# Reading the interface between a minibinder and an archease domain

The target is an archease domain-containing protein, with this sequence: MSDPGFELFETTADVGIMAWGGTPEELFANTARGMFVLMVDSGTVRSTGILPIEARGRDLPSLLVAWLNELLYRCEAEGWAPSNVRVTTVEGERVSGELVGEPTDPERHRFKGVVKAATYHLLECHKVDDRWHARVVFDV

The starting design is a minibinder of 86 residues: MSIEEIIEKIEELKEKVEELEEEYDEDDEELYKEIMELKYKIYRLKIRLYVLGMELRYEMRQAGYDEKDIENVEKFIEEVDKEMKQ

One side of the target site is helical and presents Ser62, Asn69, Glu70, Tyr73, Glu76 and Ala77. Strands and loops supply the rest, including Arg58, Asp59, the stretch from Val115 to Tyr120, and Asp139. The binder meets this mix of charged and aromatic groups mainly with its second helix.

All structures and outcomes here come from computation on the modelled interface, not from experiment. Each variant is made from the baseline, the best design so far, and is compared with it.

## The middle and C-terminal end of helix 2

Problem: How does the binder respond to p.Arg48Met/p.Lys85Arg, which removes a charge from helix 2 and exchanges basic residues in a loop?

Solution: Predicted binding is much weaker. In the baseline, Arg48 rests against target Tyr73, while Lys85 only grazes target Lys116. The variant cannot be placed reliably on the target. Losing Arg48 seems the likelier cause, but the pair does not separate the two effects.

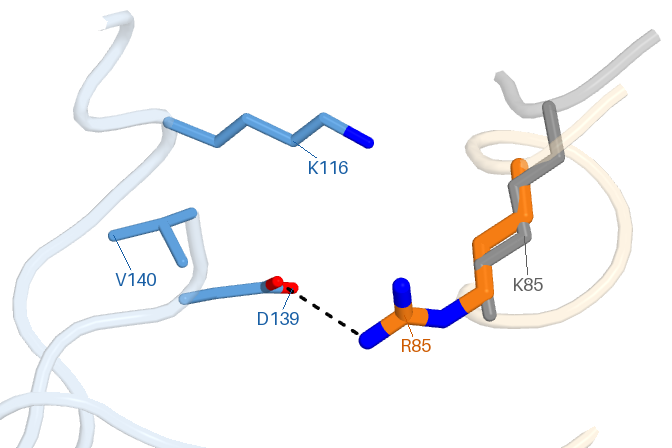
Close-up of p.Lys85Arg, with the old side chain in gray, the new one in orange, and target Lys116, Asp139 and Val140 in blue. Only one of the repeated predictions is pictured each time, with dashes for its possible hydrogen bonds; the text counts only contacts that most of the models share.

Problem: What does the charge reversal p.Arg48Glu do on its own?

Solution: The variant greatly underperforms in silico, with no dependable binding geometry. Arginine offers the ring of target Tyr73 a long, positively charged partner. Glutamate is shorter and may also be repelled by nearby target Glu70.

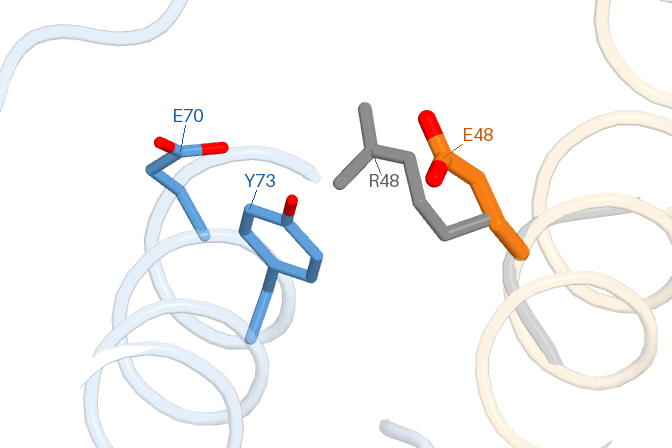
The p.Arg48Glu variant laid onto the baseline pose, with target Glu70 and Tyr73.

Problem: Farther along helix 2, what follows when p.Tyr58Lys trades a ring for a flexible cation?

Solution: Computed binding weakens sharply. Binder Tyr58 hydrogen-bonds to target Asp59 and nestles against Asp59, Ser62 and Tyr120. Lysine could in principle pair with the aspartate, yet no clear pose emerges, which suggests that the ring's shape matters.

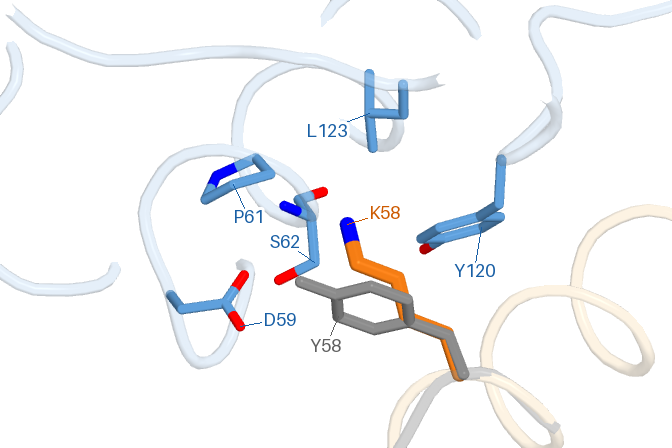
The p.Tyr58Lys variant overlaid on the baseline pose, near target Asp59, Ser62 and Tyr120.

Problem: How does p.Ile47Ser/p.Glu55Met fare, making one helix 2 position polar and another nonpolar?

Solution: It falls far below the baseline in silico. Binder Ile47 makes only glancing contact with target Lys116, and Glu55 lies against target Tyr120. The variant's placement is uncertain, and either substitution could be responsible.

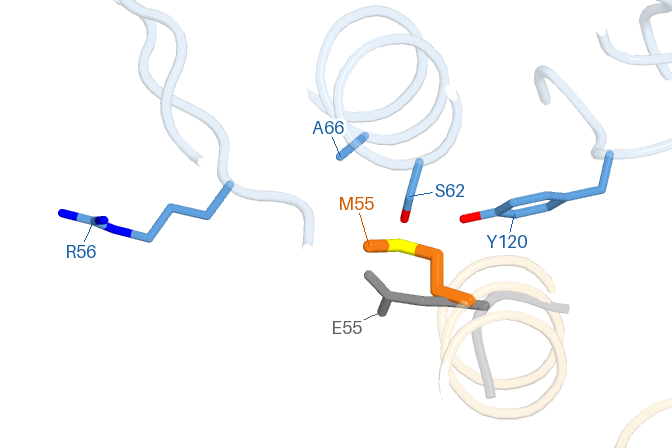
Close-up of p.Glu55Met with target Arg56, Ser62, Ala66 and Tyr120.

Problem: What happens when p.Glu55Phe alone puts an aromatic ring at that position?

Solution: Much weaker binding is predicted. Stacking with target Tyr120 might look attractive, but the model finds no convincing complex. The position may prefer an acid, perhaps because target Arg56 is nearby.

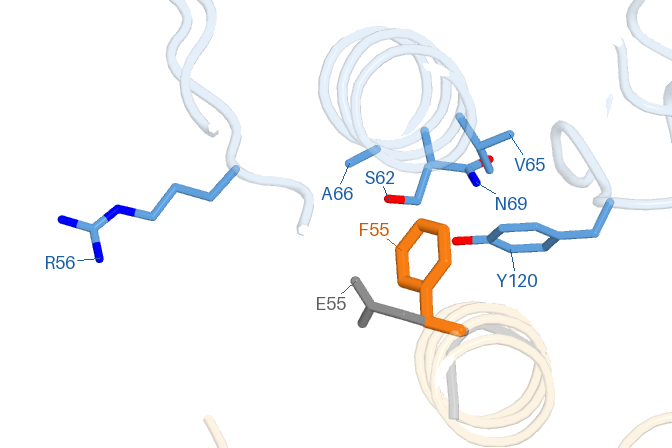
The p.Glu55Phe variant superposed on the baseline pose, with target Arg56, Asn69 and Tyr120.

Problem: Does shortening an amide side chain on helix 2, through p.Gln62Asn, make a difference?

Solution: The variant underperforms in silico. Binder Gln62 merely brushes target Asp59, yet with asparagine the pose becomes uncertain. So faint a contact does not explain the result.

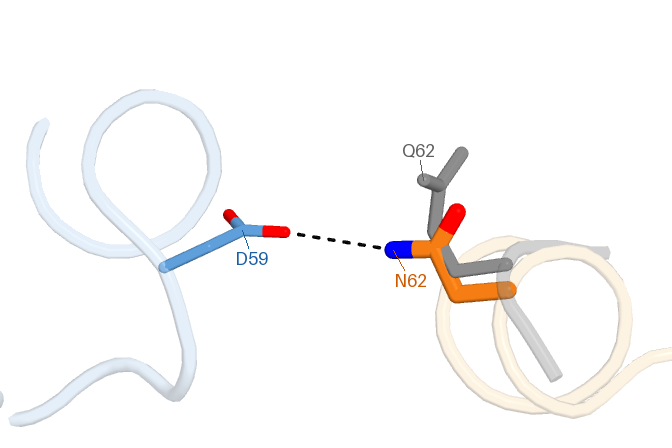
Close-up of p.Gln62Asn beside target Asp59.

## Helix 2 from the Glu76 edge to the Asp59 loop of the target

Problem: What is the effect of p.Tyr40Phe, which removes a hydroxyl earlier in helix 2?

Solution: Predicted binding is stronger, and this variant becomes the baseline. Both rings make only marginal contact with target Glu76. The visible gain lies elsewhere, in a salt bridge between binder Arg48 and target Glu70, so the benefit may come indirectly from a small shift in how the helix sits.

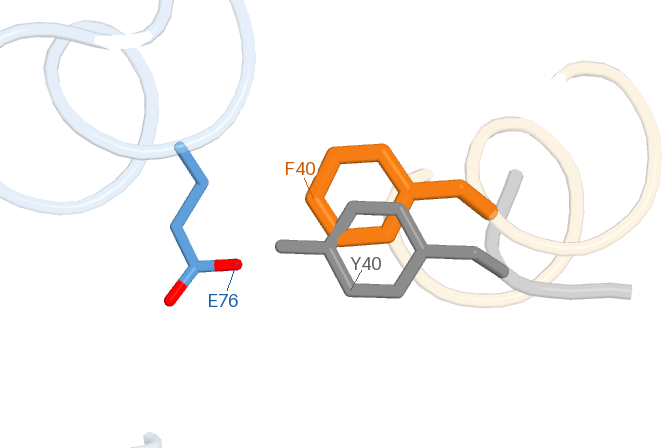
Close-up of p.Tyr40Phe beside target Glu76.

Problem: With Phe40 in place, how does p.Tyr58Glu/p.Gln62Met compare?

Solution: It underperforms by a wide margin in silico and has no well-defined pose. Glutamate removes the ring that meets target Ser62 and Tyr120, and brings a like charge toward Asp59. That is a plausible cause, although Met62 may contribute.

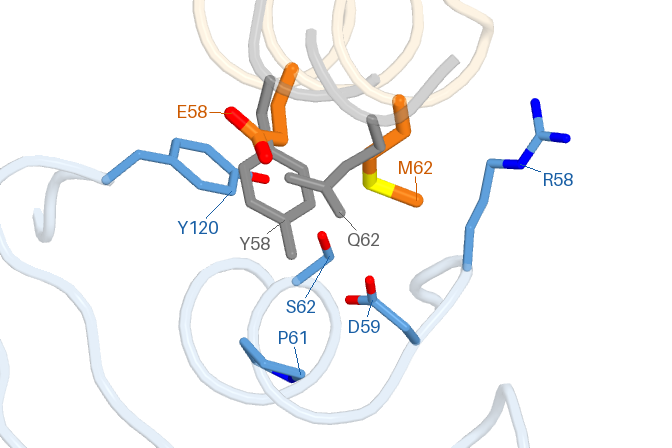
Close-up of p.Tyr58Glu/p.Gln62Met with target Arg58, Asp59, Ser62 and Tyr120.

Problem: What does p.Glu55Asp do by shortening the side chain while keeping its charge?

Solution: Predicted binding is essentially unchanged, and the baseline keeps Glu55. Asp55 stays against target Tyr120 and adds a hydrogen bond to it, while binder Tyr50 loses its packing against target Asp139. Gain and loss may cancel. Set beside the methionine and phenylalanine variants, this supports a preference for an acid here.

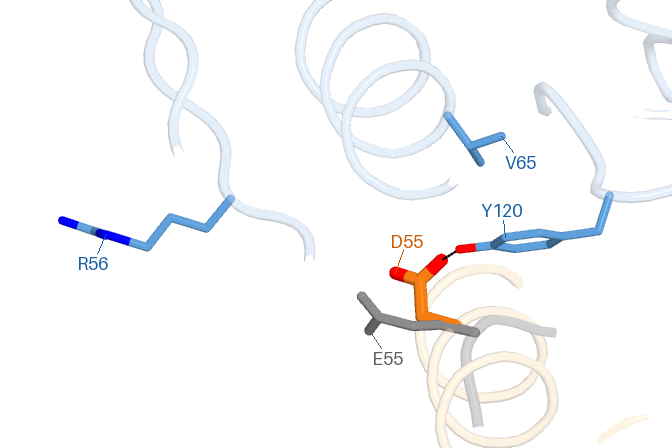
Close-up of p.Glu55Asp with target Arg56, Val65 and Tyr120.

Problem: How does helix 2 take p.Tyr50His/p.Glu59Lys, a smaller ring combined with a charge reversal?

Solution: Modelled binding is far weaker. In the baseline, Tyr50 lies against target Ala117 and Asp139 and hydrogen-bonds to the latter, while Glu59 contacts target Arg58. Histidine may not reach Asp139, and lysine may repel Arg58. Without a trustworthy pose or single substitutions, both ideas stay open.

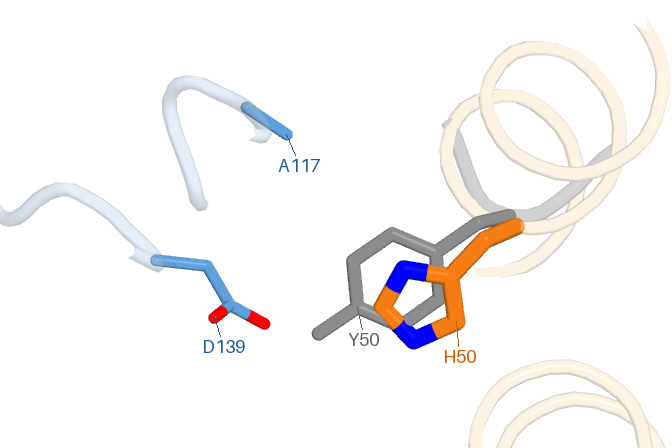
The p.Tyr50His substitution laid onto the baseline pose, with target Ala117 and Asp139.

Problem: What comes of p.Arg44Val, which replaces a long, charged side chain on helix 2 with a compact, nonpolar one?

Solution: The variant outperforms the baseline in silico and replaces it. Arg44 leans on target Glu76 and Ala77, whereas Val44 sits against Tyr73 and Glu76. A snug hydrophobic contact with the ring probably helps, even though binder Tyr50 gives up its packing against target Asp139.

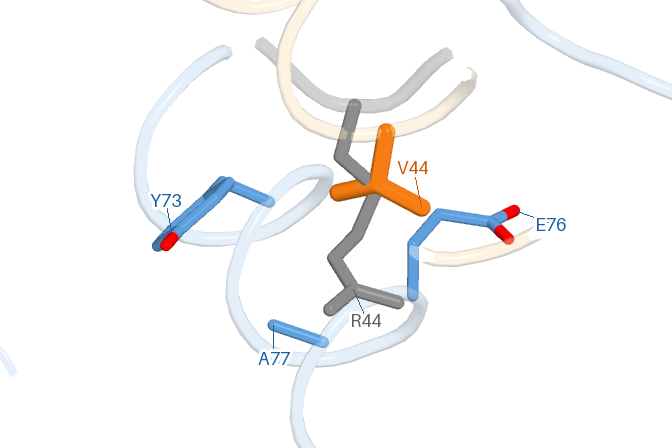
Close-up of p.Arg44Val with target Tyr73, Glu76 and Ala77.

## Opposite the target's Val115 to Tyr120 stretch

Problem: On the baseline carrying Phe40 and Val44, what does p.Met54His do in helix 2?

Solution: Binding is predicted to be much weaker. Met54 lies across target Thr119 and Tyr120, but histidine keeps only the Tyr120 contact. A rigid, polar ring probably follows this surface less well than a flexible, nonpolar chain.

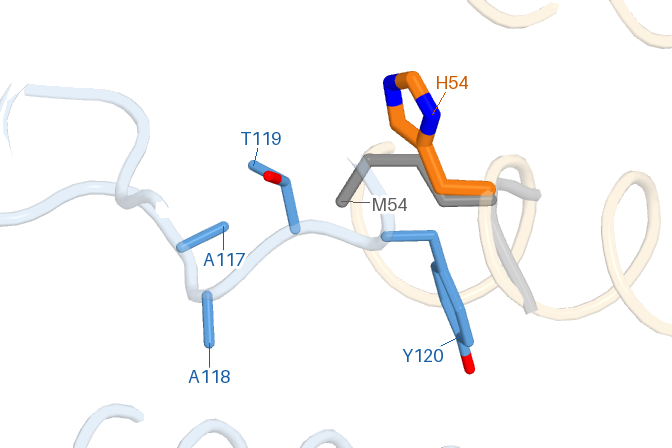
Close-up of p.Met54His with target Ala117, Ala118, Thr119 and Tyr120.

Problem: How does a flexible but charged side chain, p.Met54Lys, behave at the same position?

Solution: It too underperforms heavily in silico. Lys54 forms a salt bridge with target Asp139 but abandons Thr119 and Tyr120, and binder Tyr58 loses its packing against target Asp59. The new ion pair apparently cannot repay the lost nonpolar contact.

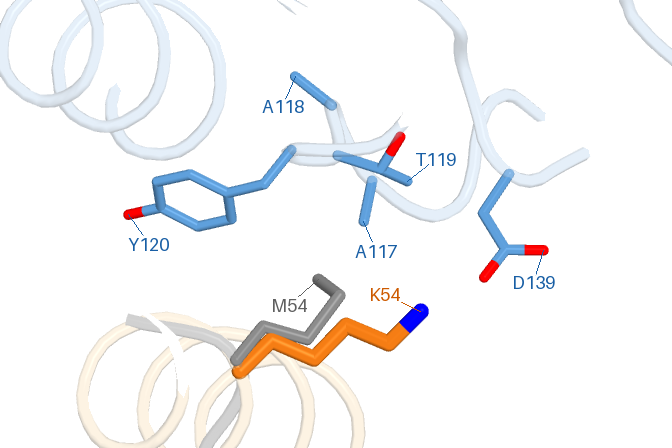
Close-up of p.Met54Lys with target Thr119, Tyr120 and Asp139.

Problem: What results from p.Ile47Asp/p.Glu59Ala, which adds one acid to helix 2 and removes another?

Solution: Predicted binding drops steeply, and the complex has no reliable arrangement. Aspartate might have paired with target Lys116, which Ile47 just reaches, but it may also be repelled by target Glu76. Alanine meanwhile removes the side chain that meets target Arg58. The two effects cannot be separated.

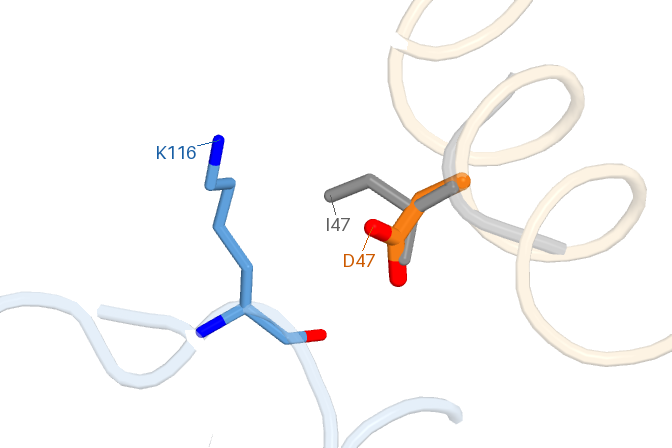
The p.Ile47Asp substitution overlaid on the baseline pose, beside target Lys116.

Problem: What results from p.Ile47Lys/p.Lys85Tyr, which adds a lysine to helix 2 and removes one from the C-terminal loop?

Solution: Stronger binding is predicted, and both substitutions enter the baseline. Where isoleucine only skimmed target Lys116, Lys47 lies along it, forms a salt bridge with target Glu76 and hydrogen-bonds to the backbone of target Val115. Binder Tyr50 also gains contact with Lys116. Tyr85 has no lasting target contact, whereas Lys85 had a faint one with Lys116. The contacts point to Lys47, but no variant isolates it.

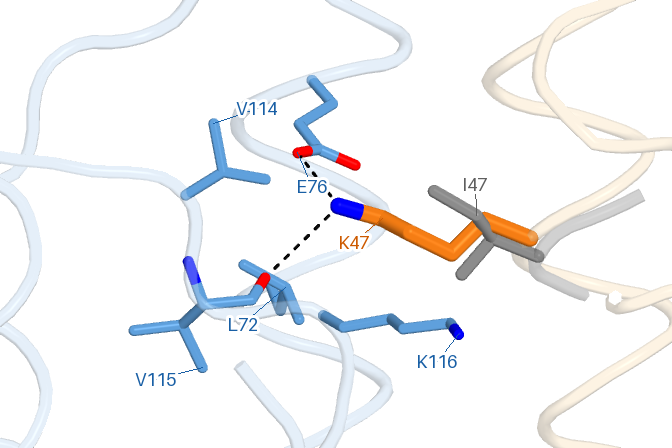
Close-up of p.Ile47Lys with target Glu76, Val115 and Lys116.

## Around target Tyr73 and Ser62

Problem: How does this baseline respond to p.Leu45Val/p.Tyr58Ile, two beta-branched residues in helix 2?

Solution: The variant is far weaker in computed binding. Leu45 hardly reaches target Tyr73, whereas Tyr58 hydrogen-bonds to target Asp59 and fits against Ser62 and Tyr120. The variant's pose is unresolved. Loss of the ring and its hydroxyl would fit all the position 58 results, though Val45 may share the blame.

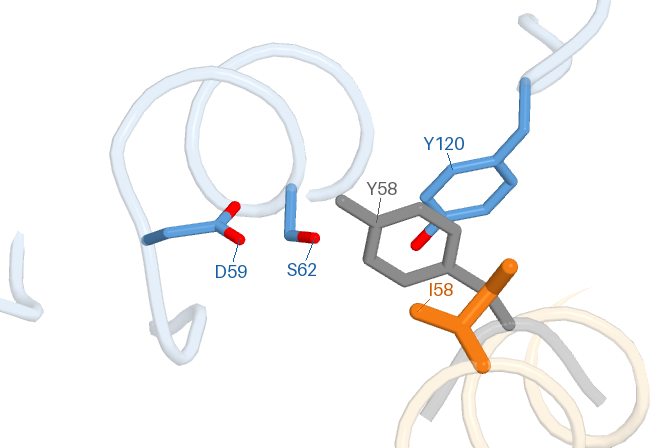
Close-up of p.Tyr58Ile with target Asp59, Ser62 and Tyr120.

Problem: What does p.Arg48Glu do now that its binder neighbors include Val44 and Lys47?

Solution: It underperforms in silico, though less severely than on the starting design. The salt bridge to target Glu70 disappears, and only a slight touch on Tyr73 remains. The substitutions acquired in between may help hold the binder in place.

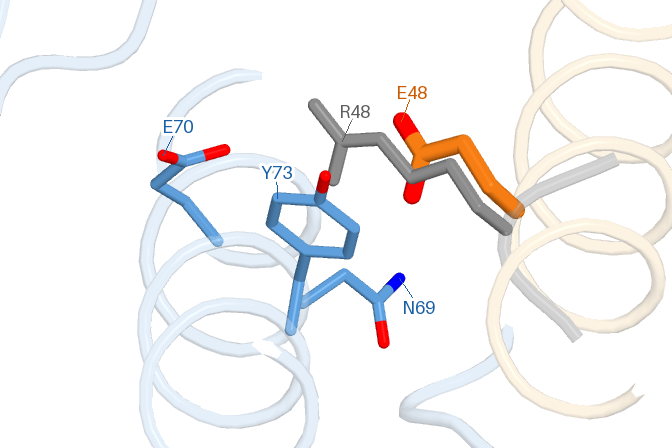
Close-up of p.Arg48Glu with target Asn69, Glu70 and Tyr73.

## The whole interface

The best design carries p.Tyr40Phe/p.Arg44Val/p.Ile47Lys/p.Lys85Tyr. It far outperforms the starting design in silico, and its interface is predicted with confidence.

Its sequence is: MSIEEIIEKIEELKEKVEELEEEYDEDDEELYKEIMELKFKIYVLKKRLYVLGMELRYEMRQAGYDEKDIENVEKFIEEVDKEMYQ

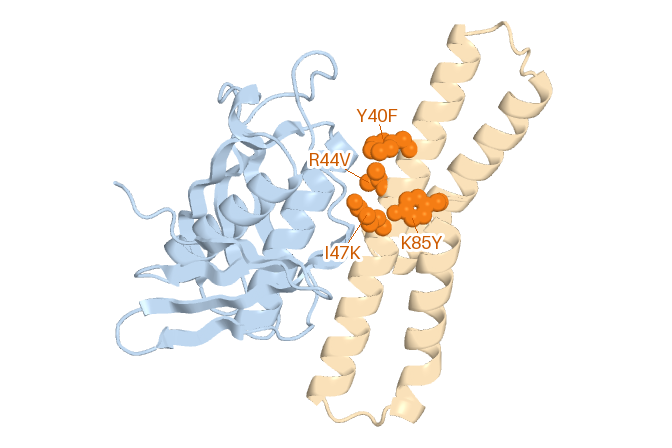
The whole complex, with the target in pale blue, the binder in pale orange and the side chains that differ from the start as orange spheres.

Along the target's helical side, the predictions favor a compact nonpolar residue beside a pair of long cations. Binder Val44 fits against target Tyr73, Glu76 and Ala77. Lys47 links target Glu76 to the Val115 backbone, and Arg48 pairs with target Glu70 while resting on Tyr73. At the rim, phenylalanine is preferred to tyrosine at binder position 40.

Across the strands and loops, they favor the flexible, nonpolar Met54 against target Tyr120, an acid of either length at binder position 55, and tyrosines that combine packing with a hydrogen bond. Tyr58 does this with target Asp59, and Tyr50, on less direct evidence, with target Asp139. The model also places binder Val51 against target Asn69, and engages target Lys116 through a salt bridge from Asp81 and contact with Met84, though no variant tests those binder positions.

The predictions disfavor an acid at binder position 48, polar or charged replacements for Met54, hydrophobic residues at 55 and the loss of Tyr58. A new charge appears to suit this target when it adds to the packing, and to be costly when it takes the place of a well-fitted aromatic or nonpolar side chain.